An arginine stands out among the many glutamates on one helical face of the target, subunit IIA of a PTS lactose/cellobiose transporter from Bacillota. The binder is a nanobody, numbered sequentially along its chain. All structures and binding outcomes here are computed predictions, and none has been measured.

Target: MEGLELICFEMIAANGSARSYFMEAIAAAKDGDFTEAAALMEEGEKMLEEGHHAHGNLLSQEAGGDKVKVDLLLIHAEDQMMSAETFRIMAGEIIEIYSRLK

Starting nanobody: EVQLVESGGGLVQPGGSLRLSCAASGFIFRNYRMSWVRQAPGKGLEWVSYISGYSGSTNYADSVKGRFTISRDNSKNTLYLQMNSLRAEDTASYYCARVLFLWWDYDVWGQGTLVTVSS

That arginine is target R88. Every mutation is in the nanobody, and each round modifies the best design so far and is compared with it.

## Round 1: N31L and S57G

In CDR1, N31 lies against target G92 and hydrogen-bonds through the backbone to R88, while S57 in CDR2 hydrogen-bonds to target E49. The variant comes out behind in the prediction and is dropped. Its placement is too uncertain to show contacts, and either mutation could be responsible.

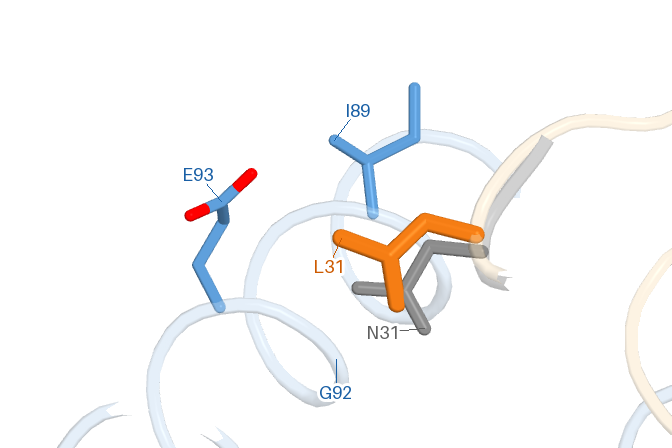
N31L near target I89, G92 and E93, with the old side chain gray, the new one orange and target residues blue. Only one of the repeated predictions is pictured each time, with dashes for its possible hydrogen bonds; the description keeps to bonds found in a majority of the models.

## Round 2: N31D

The same asparagine, beside target R88 and G92, becomes aspartate. The prediction puts this variant behind, again without a reliable pose, and N31 stays. A negative charge may be unwelcome near target E93.

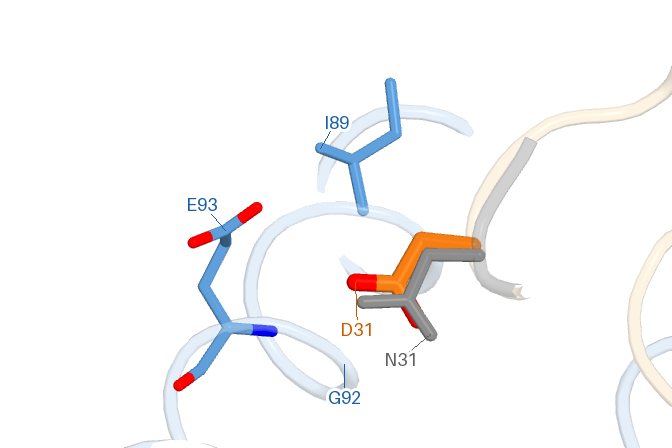
N31D with target I89, G92 and E93.

## Round 3: L102F

L102 in CDR3 rests on target M81, M82 and E85. Phenylalanine comes out level in the prediction and is not adopted. It touches the same residues, so the ring apparently adds little here.

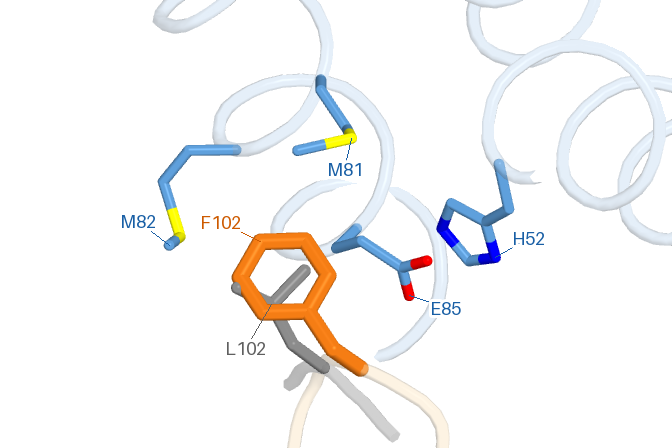
L102F with target H52, M81, M82 and E85.

## Round 4: N31I and L102Y

These mutations replace the asparagine on target G92 and the leucine on target M81, M82 and E85. The pair comes out ahead in the prediction and is carried forward. I31 keeps the backbone bond to R88 and covers target I89, G92 and E93, while Y102 retains the methionines but leaves E85. Nanobody S55 gains a hydrogen bond to target E45. Isoleucine may fill the space over the glycine well, though neither mutation can be credited alone.

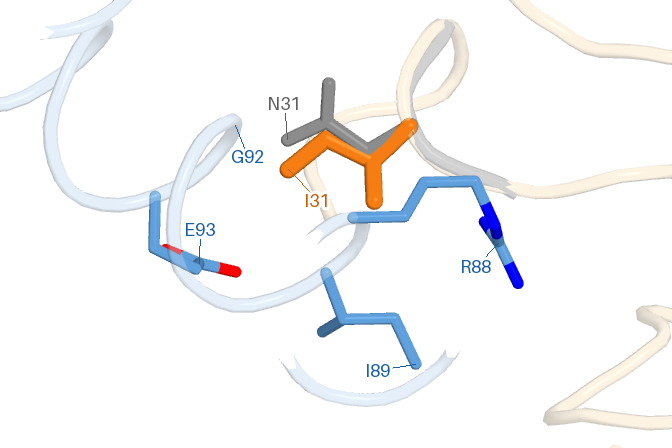
N31I with target R88, I89, G92 and E93.

## Round 5: R33F and Y54N

R33 in CDR1 forms a salt bridge with target E85, and Y54 in CDR2 spreads over target A38, M41, E42 and E45. Replacing both leaves the variant far behind in the prediction, and it is discarded. No dependable pose emerges. Losing a charge pair, a broad aromatic contact or both could explain this.

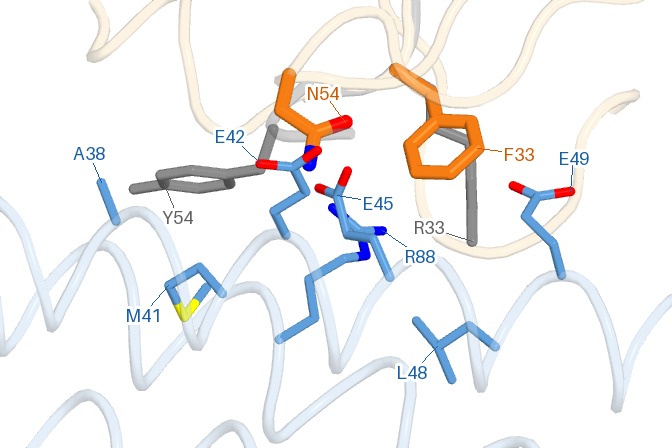
R33F and Y54N laid onto the earlier design's pose, with target A38, M41, E42, E45, L48, E49 and R88.

## Round 6: S52R and F101L

S52 in CDR2 only grazes target E45 and E49, and F101 in CDR3 sits on target M82, E85 and I89. The prediction is about even, so neither mutation is kept. R52 forms salt bridges with target E49 and E85 but approaches the like-charged R88, and L101 loses I89. Gains and losses may cancel.

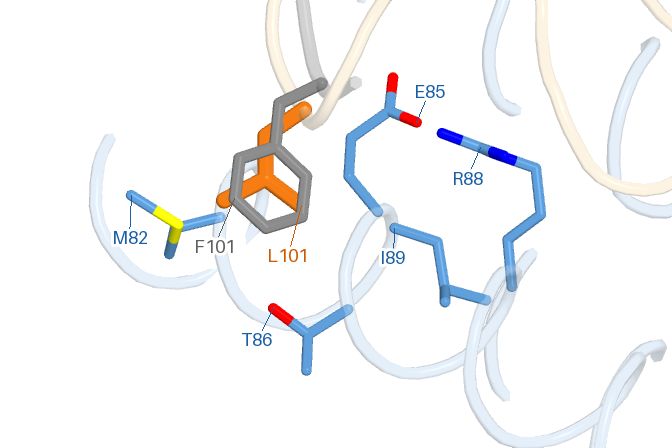
F101L with target M82, E85, T86, R88 and I89.

## Round 7: R30I

R30 in CDR1 makes only slight contact with target A38. With isoleucine, the design comes out ahead in the prediction and becomes the best so far. I30 settles against A38, a small nonpolar surface that probably suits it better than arginine.

The pose also shifts. Nanobody I28 gains target I95, S99 and a backbone hydrogen bond to E96, while I31 leaves target I89 and E93, and R33 loses its bridge to E85. The benefit may come from this whole rearrangement.

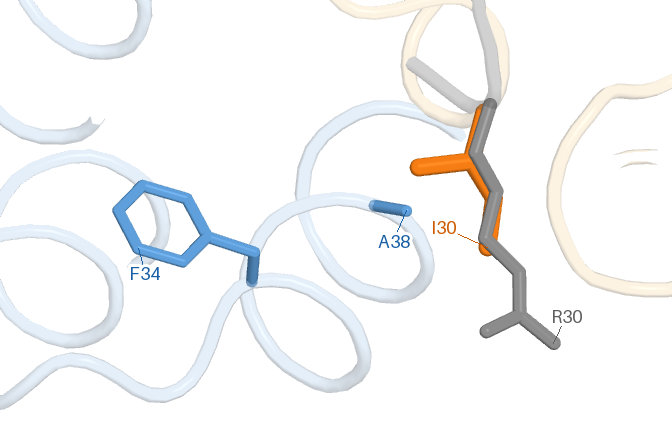
R30I with target F34 and A38, the old binder laid onto the new pose.

## Round 8: I31G

I31 now packs against target A38, G92 and I95, with a backbone bond to R88. Glycine falls far behind in the prediction, so isoleucine stays. The nanobody adopts a different pose, and G31 keeps only the backbone bond. This suggests that the side chain helps seat CDR1 in the hydrophobic patch.

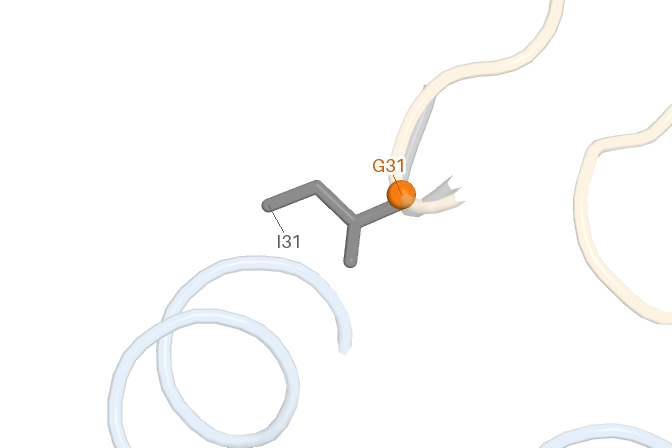
I31G, with the old binder laid onto the new pose and no target residue close enough to be drawn.

## Round 9: F101L

In the current pose, F101 touches target L48, E85, R88 and I89. Leucine comes out ahead in the prediction and is retained. It keeps all but L48, and nanobody Y54 gains packing on target E42. The smaller side chain may let the loops settle better. Round 6 differed in both pose and accompanying mutation, which may explain why no gain appeared there.

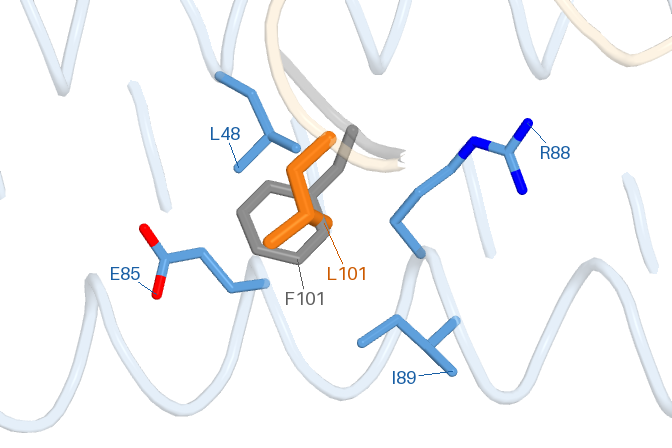
F101L with target L48, E85, R88 and I89.

## Round 10: L101K

L101 lies across target E85, R88 and I89. Lysine finishes level in the prediction, and leucine remains. K101 packs on E85 and I89 without forming a salt bridge, and Y54 loses its packing on target E42. Lysine's hydrocarbon stem may stand in for leucine.

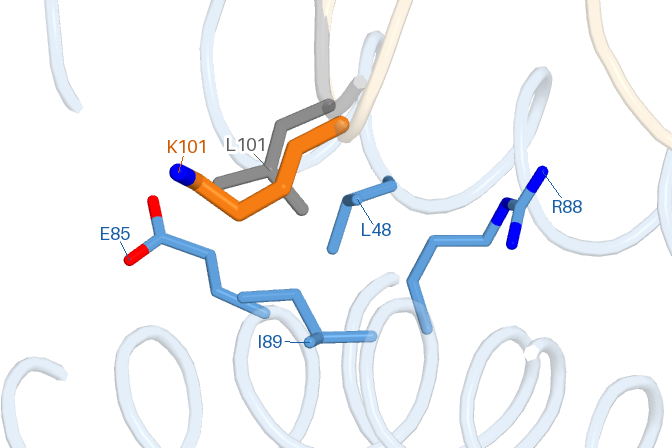
L101K with target L48, E85, R88 and I89.

## Round 11: I28K and Y32Q

In CDR1, I28 contacts target I95, E96 and S99, whereas Y32 just brushes target R88 and G92. This variant comes out far behind in the prediction and is set aside. It cannot be placed reliably, so contacts offer no explanation and the two effects remain inseparable.

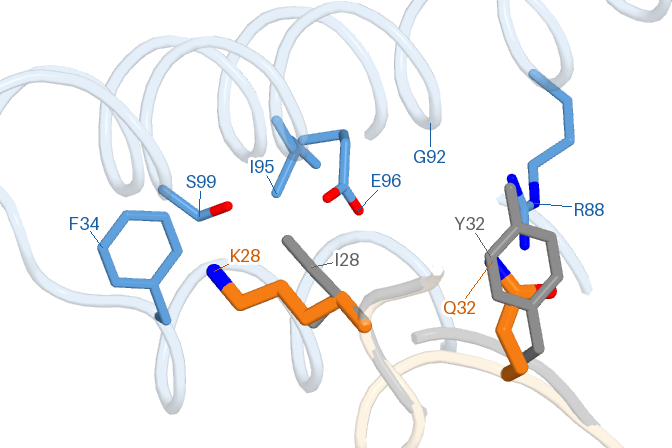
I28K and Y32Q laid onto the earlier design's pose, with target F34, R88, G92, I95, E96 and S99.

## Round 12: G26F

G26, at the start of CDR1, scarcely reaches target E96 and R100. The prediction is essentially unchanged, and glycine is kept. F26 is equally peripheral, so its ring probably finds nothing to pack against.

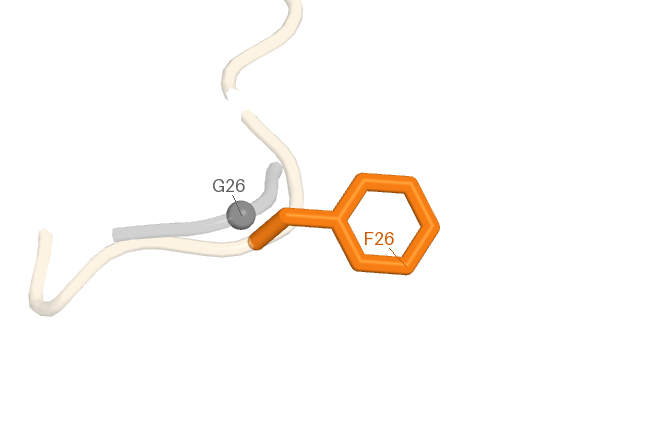
G26F, with no target residue close enough to be drawn.

## Round 13: Y32A and Y102Q

Y32 lightly touches target R88 and G92, while Y102 now packs on target L48, E49, H52 and E85 and hydrogen-bonds to E85. Together the mutations put the design far behind in the prediction, and both tyrosines stay. A32 has no stable contact, and Q102 only skims H52 and E85. Nanobody R33 also loses a salt bridge to target E49, and W104 loses target H52. Either ring may support the neighbouring contacts.

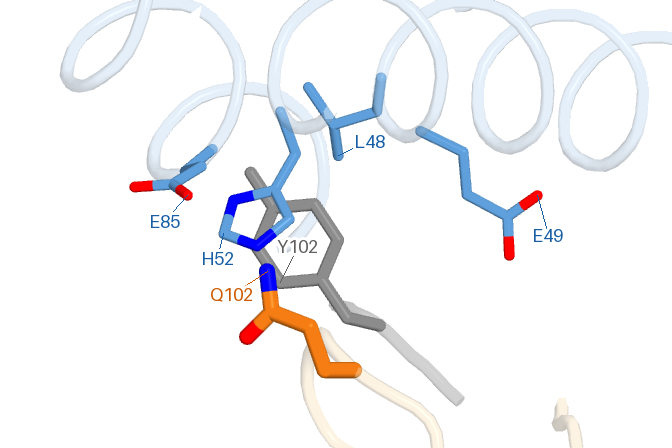
Y102Q with target L48, E49, H52 and E85.

## Round 14: S52K and Y102H

S52 is at the fringe of target E42, and Y102 spans target L48, E49, H52 and E85. The variant comes out behind in the prediction and is not kept. K52 packs on E42 without a salt bridge, and Y54 loses its packing there. H102 preserves the E85 hydrogen bond and H52 contact but gives up L48 and E49. The smaller ring may cover too little, although lysine could also contribute.

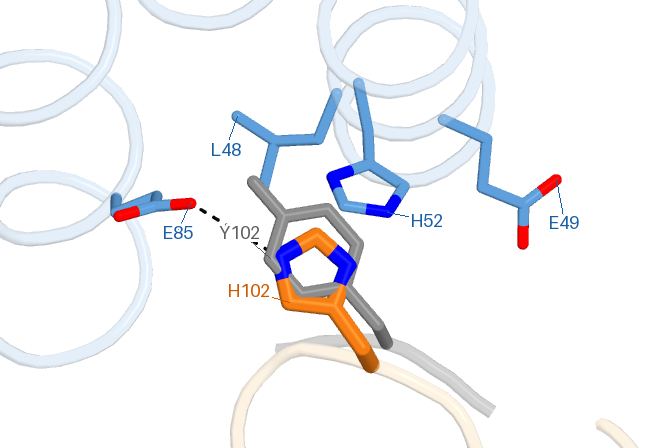
Y102H with target L48, E49, H52 and E85.

## Round 15: S55G

S55 in CDR2 hydrogen-bonds to target E42 through both backbone and side chain. Glycine comes out far behind in the prediction, so serine remains. G55 makes a backbone bond to target E45 instead, and the pose shifts, undoing the I28 contacts gained in round 7. The serine's bonds probably help hold the whole nanobody in register.

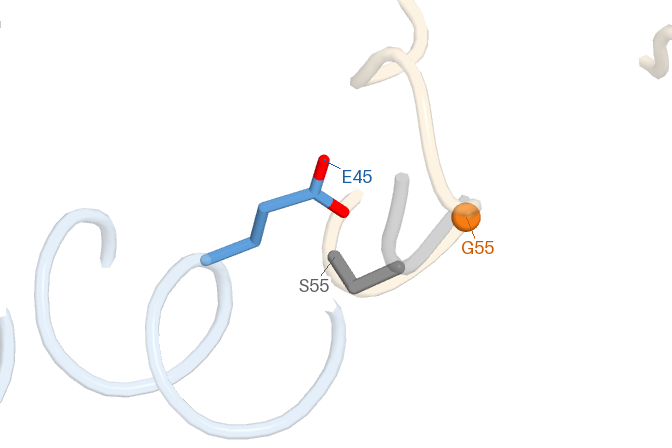
S55G with target E45, the old binder laid onto the new pose.

## Round 16: F27K

F27 in CDR1 has only marginal contact with target E96. Lysine lands behind in the prediction and is dropped. K27 grazes target S99, and neighbouring I28 loses its backbone bond to E96. The phenylalanine may matter by shaping the loop.

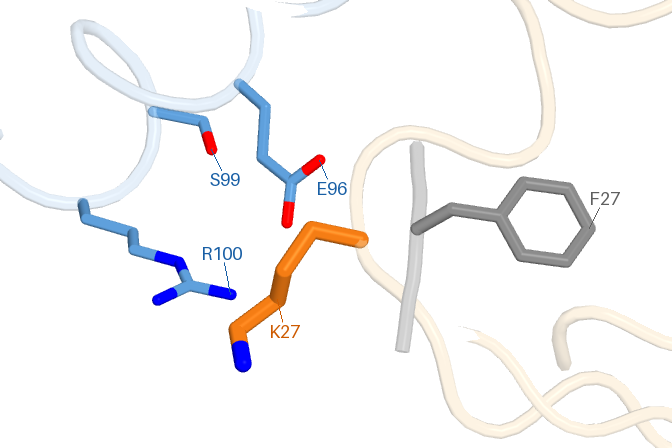
F27K with target E96, S99 and R100.

## Round 17: Y54K and L100F

Y54 covers target T35, A38, A39 and E42, and L100 in CDR3 rests on target I89. The prediction places the pair behind, and neither is adopted. K54 keeps a backbone bond to E42 but no longer packs on it, while F100 still touches only I89. Lysine may cover this shallow surface less well, but its effect is not isolated.

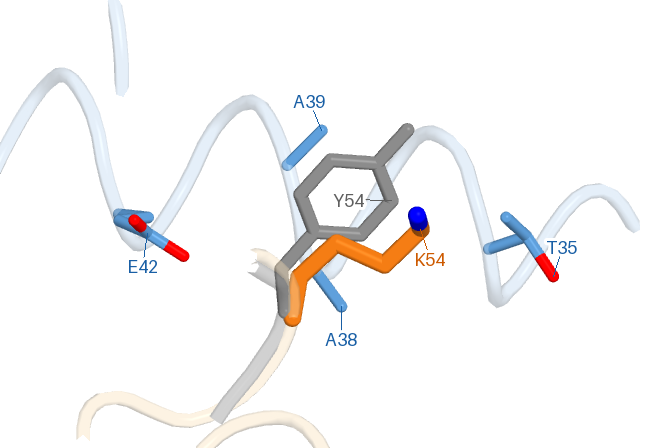
Y54K with target T35, A38, A39 and E42.

## Round 18: I28T and S52R

I28 packs on target I95, E96 and S99, with a backbone bond to E96, and S52 hardly touches target E42. The combination comes out ahead in the prediction and is carried forward. T28 trades the packing for an additional hydrogen bond to E96. R52 lies along target E42 and K46 and forms salt bridges with E45 and E49, while nanobody R33 loses its bridge to E45. Unlike in round 6, R52 is clear of target R88. Both mutations plausibly suit this acidic surface, and their shares are unknown.

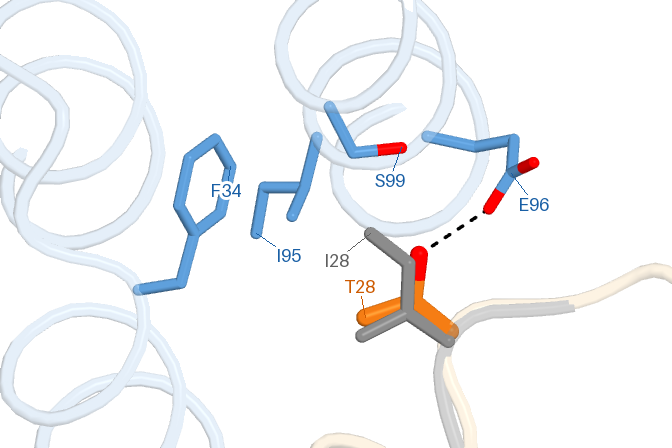
I28T with target F34, I95, E96 and S99.

## Round 19: G26D and S55H

G26 borders target E96 and R100, and S55 holds its hydrogen bonds to target E42. The variant comes out behind in the prediction and is discarded. D26 gains a backbone bond to R100, and H55 keeps the bonds to E42 while adding packing. The salt bridge to target E45 passes from R52 back to R33. These contacts do not clearly explain the decline.

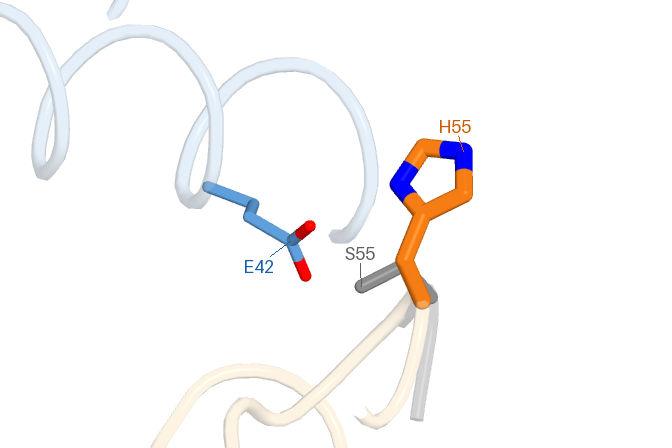
S55H with target E42.

## The final design

The best design overall comes from round 18 and carries I28T, R30I, N31I, S52R, F101L and L102Y. It comes out far ahead of the start in the prediction, with a confidently modelled interface.

Final nanobody: EVQLVESGGGLVQPGGSLRLSCAASGFTFIIYRMSWVRQAPGKGLEWVSYIRGYSGSTNYADSVKGRFTISRDNSKNTLYLQMNSLRAEDTASYYCARVLLYWWDYDVWGQGTLVTVSS

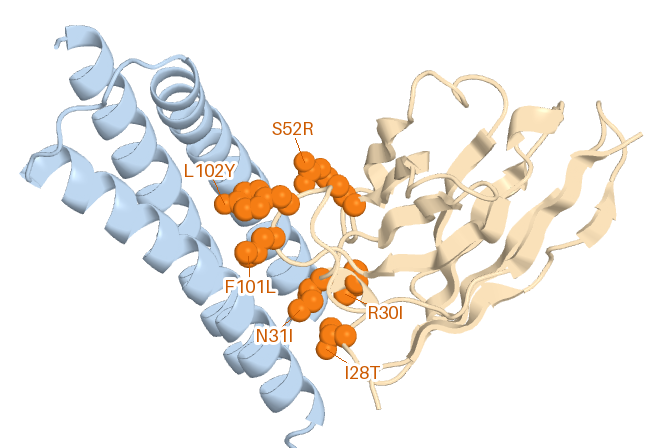
The whole final complex, with the target pale blue, the binder pale orange and side chains that differ from the start as orange spheres.

## What the target wants

The predictions favor hydrophobic packing flanked by polar partners for the glutamates. In CDR1, I30 meets target A38, and I31 covers target A38, M41, G92 and I95 while its backbone bonds to R88. T28 hydrogen-bonds to target E96. In CDR2, S55 anchors target E42, and Y54 covers the surface from target T35 to E42. Arginines at nanobody positions 33 and 52 pair with target E49, the latter also with E45. In CDR3, leucines at 100 and 101 meet target I89, and Y102 packs on target L48 and H52 while hydrogen-bonding to E85. The support for T28, R33, R52, Y54 and Y102 comes from paired mutations and is less certain.

The predictions argue against glycine at nanobody positions 31 or 55, aspartate at 31 and lysine at 27. Replacing Y32 also calls for caution, since both paired variants that do so fall far behind. Extra bulk at 26 brings no predicted gain, and positive charge alone is not enough on this acidic face: no lysine variant comes out ahead.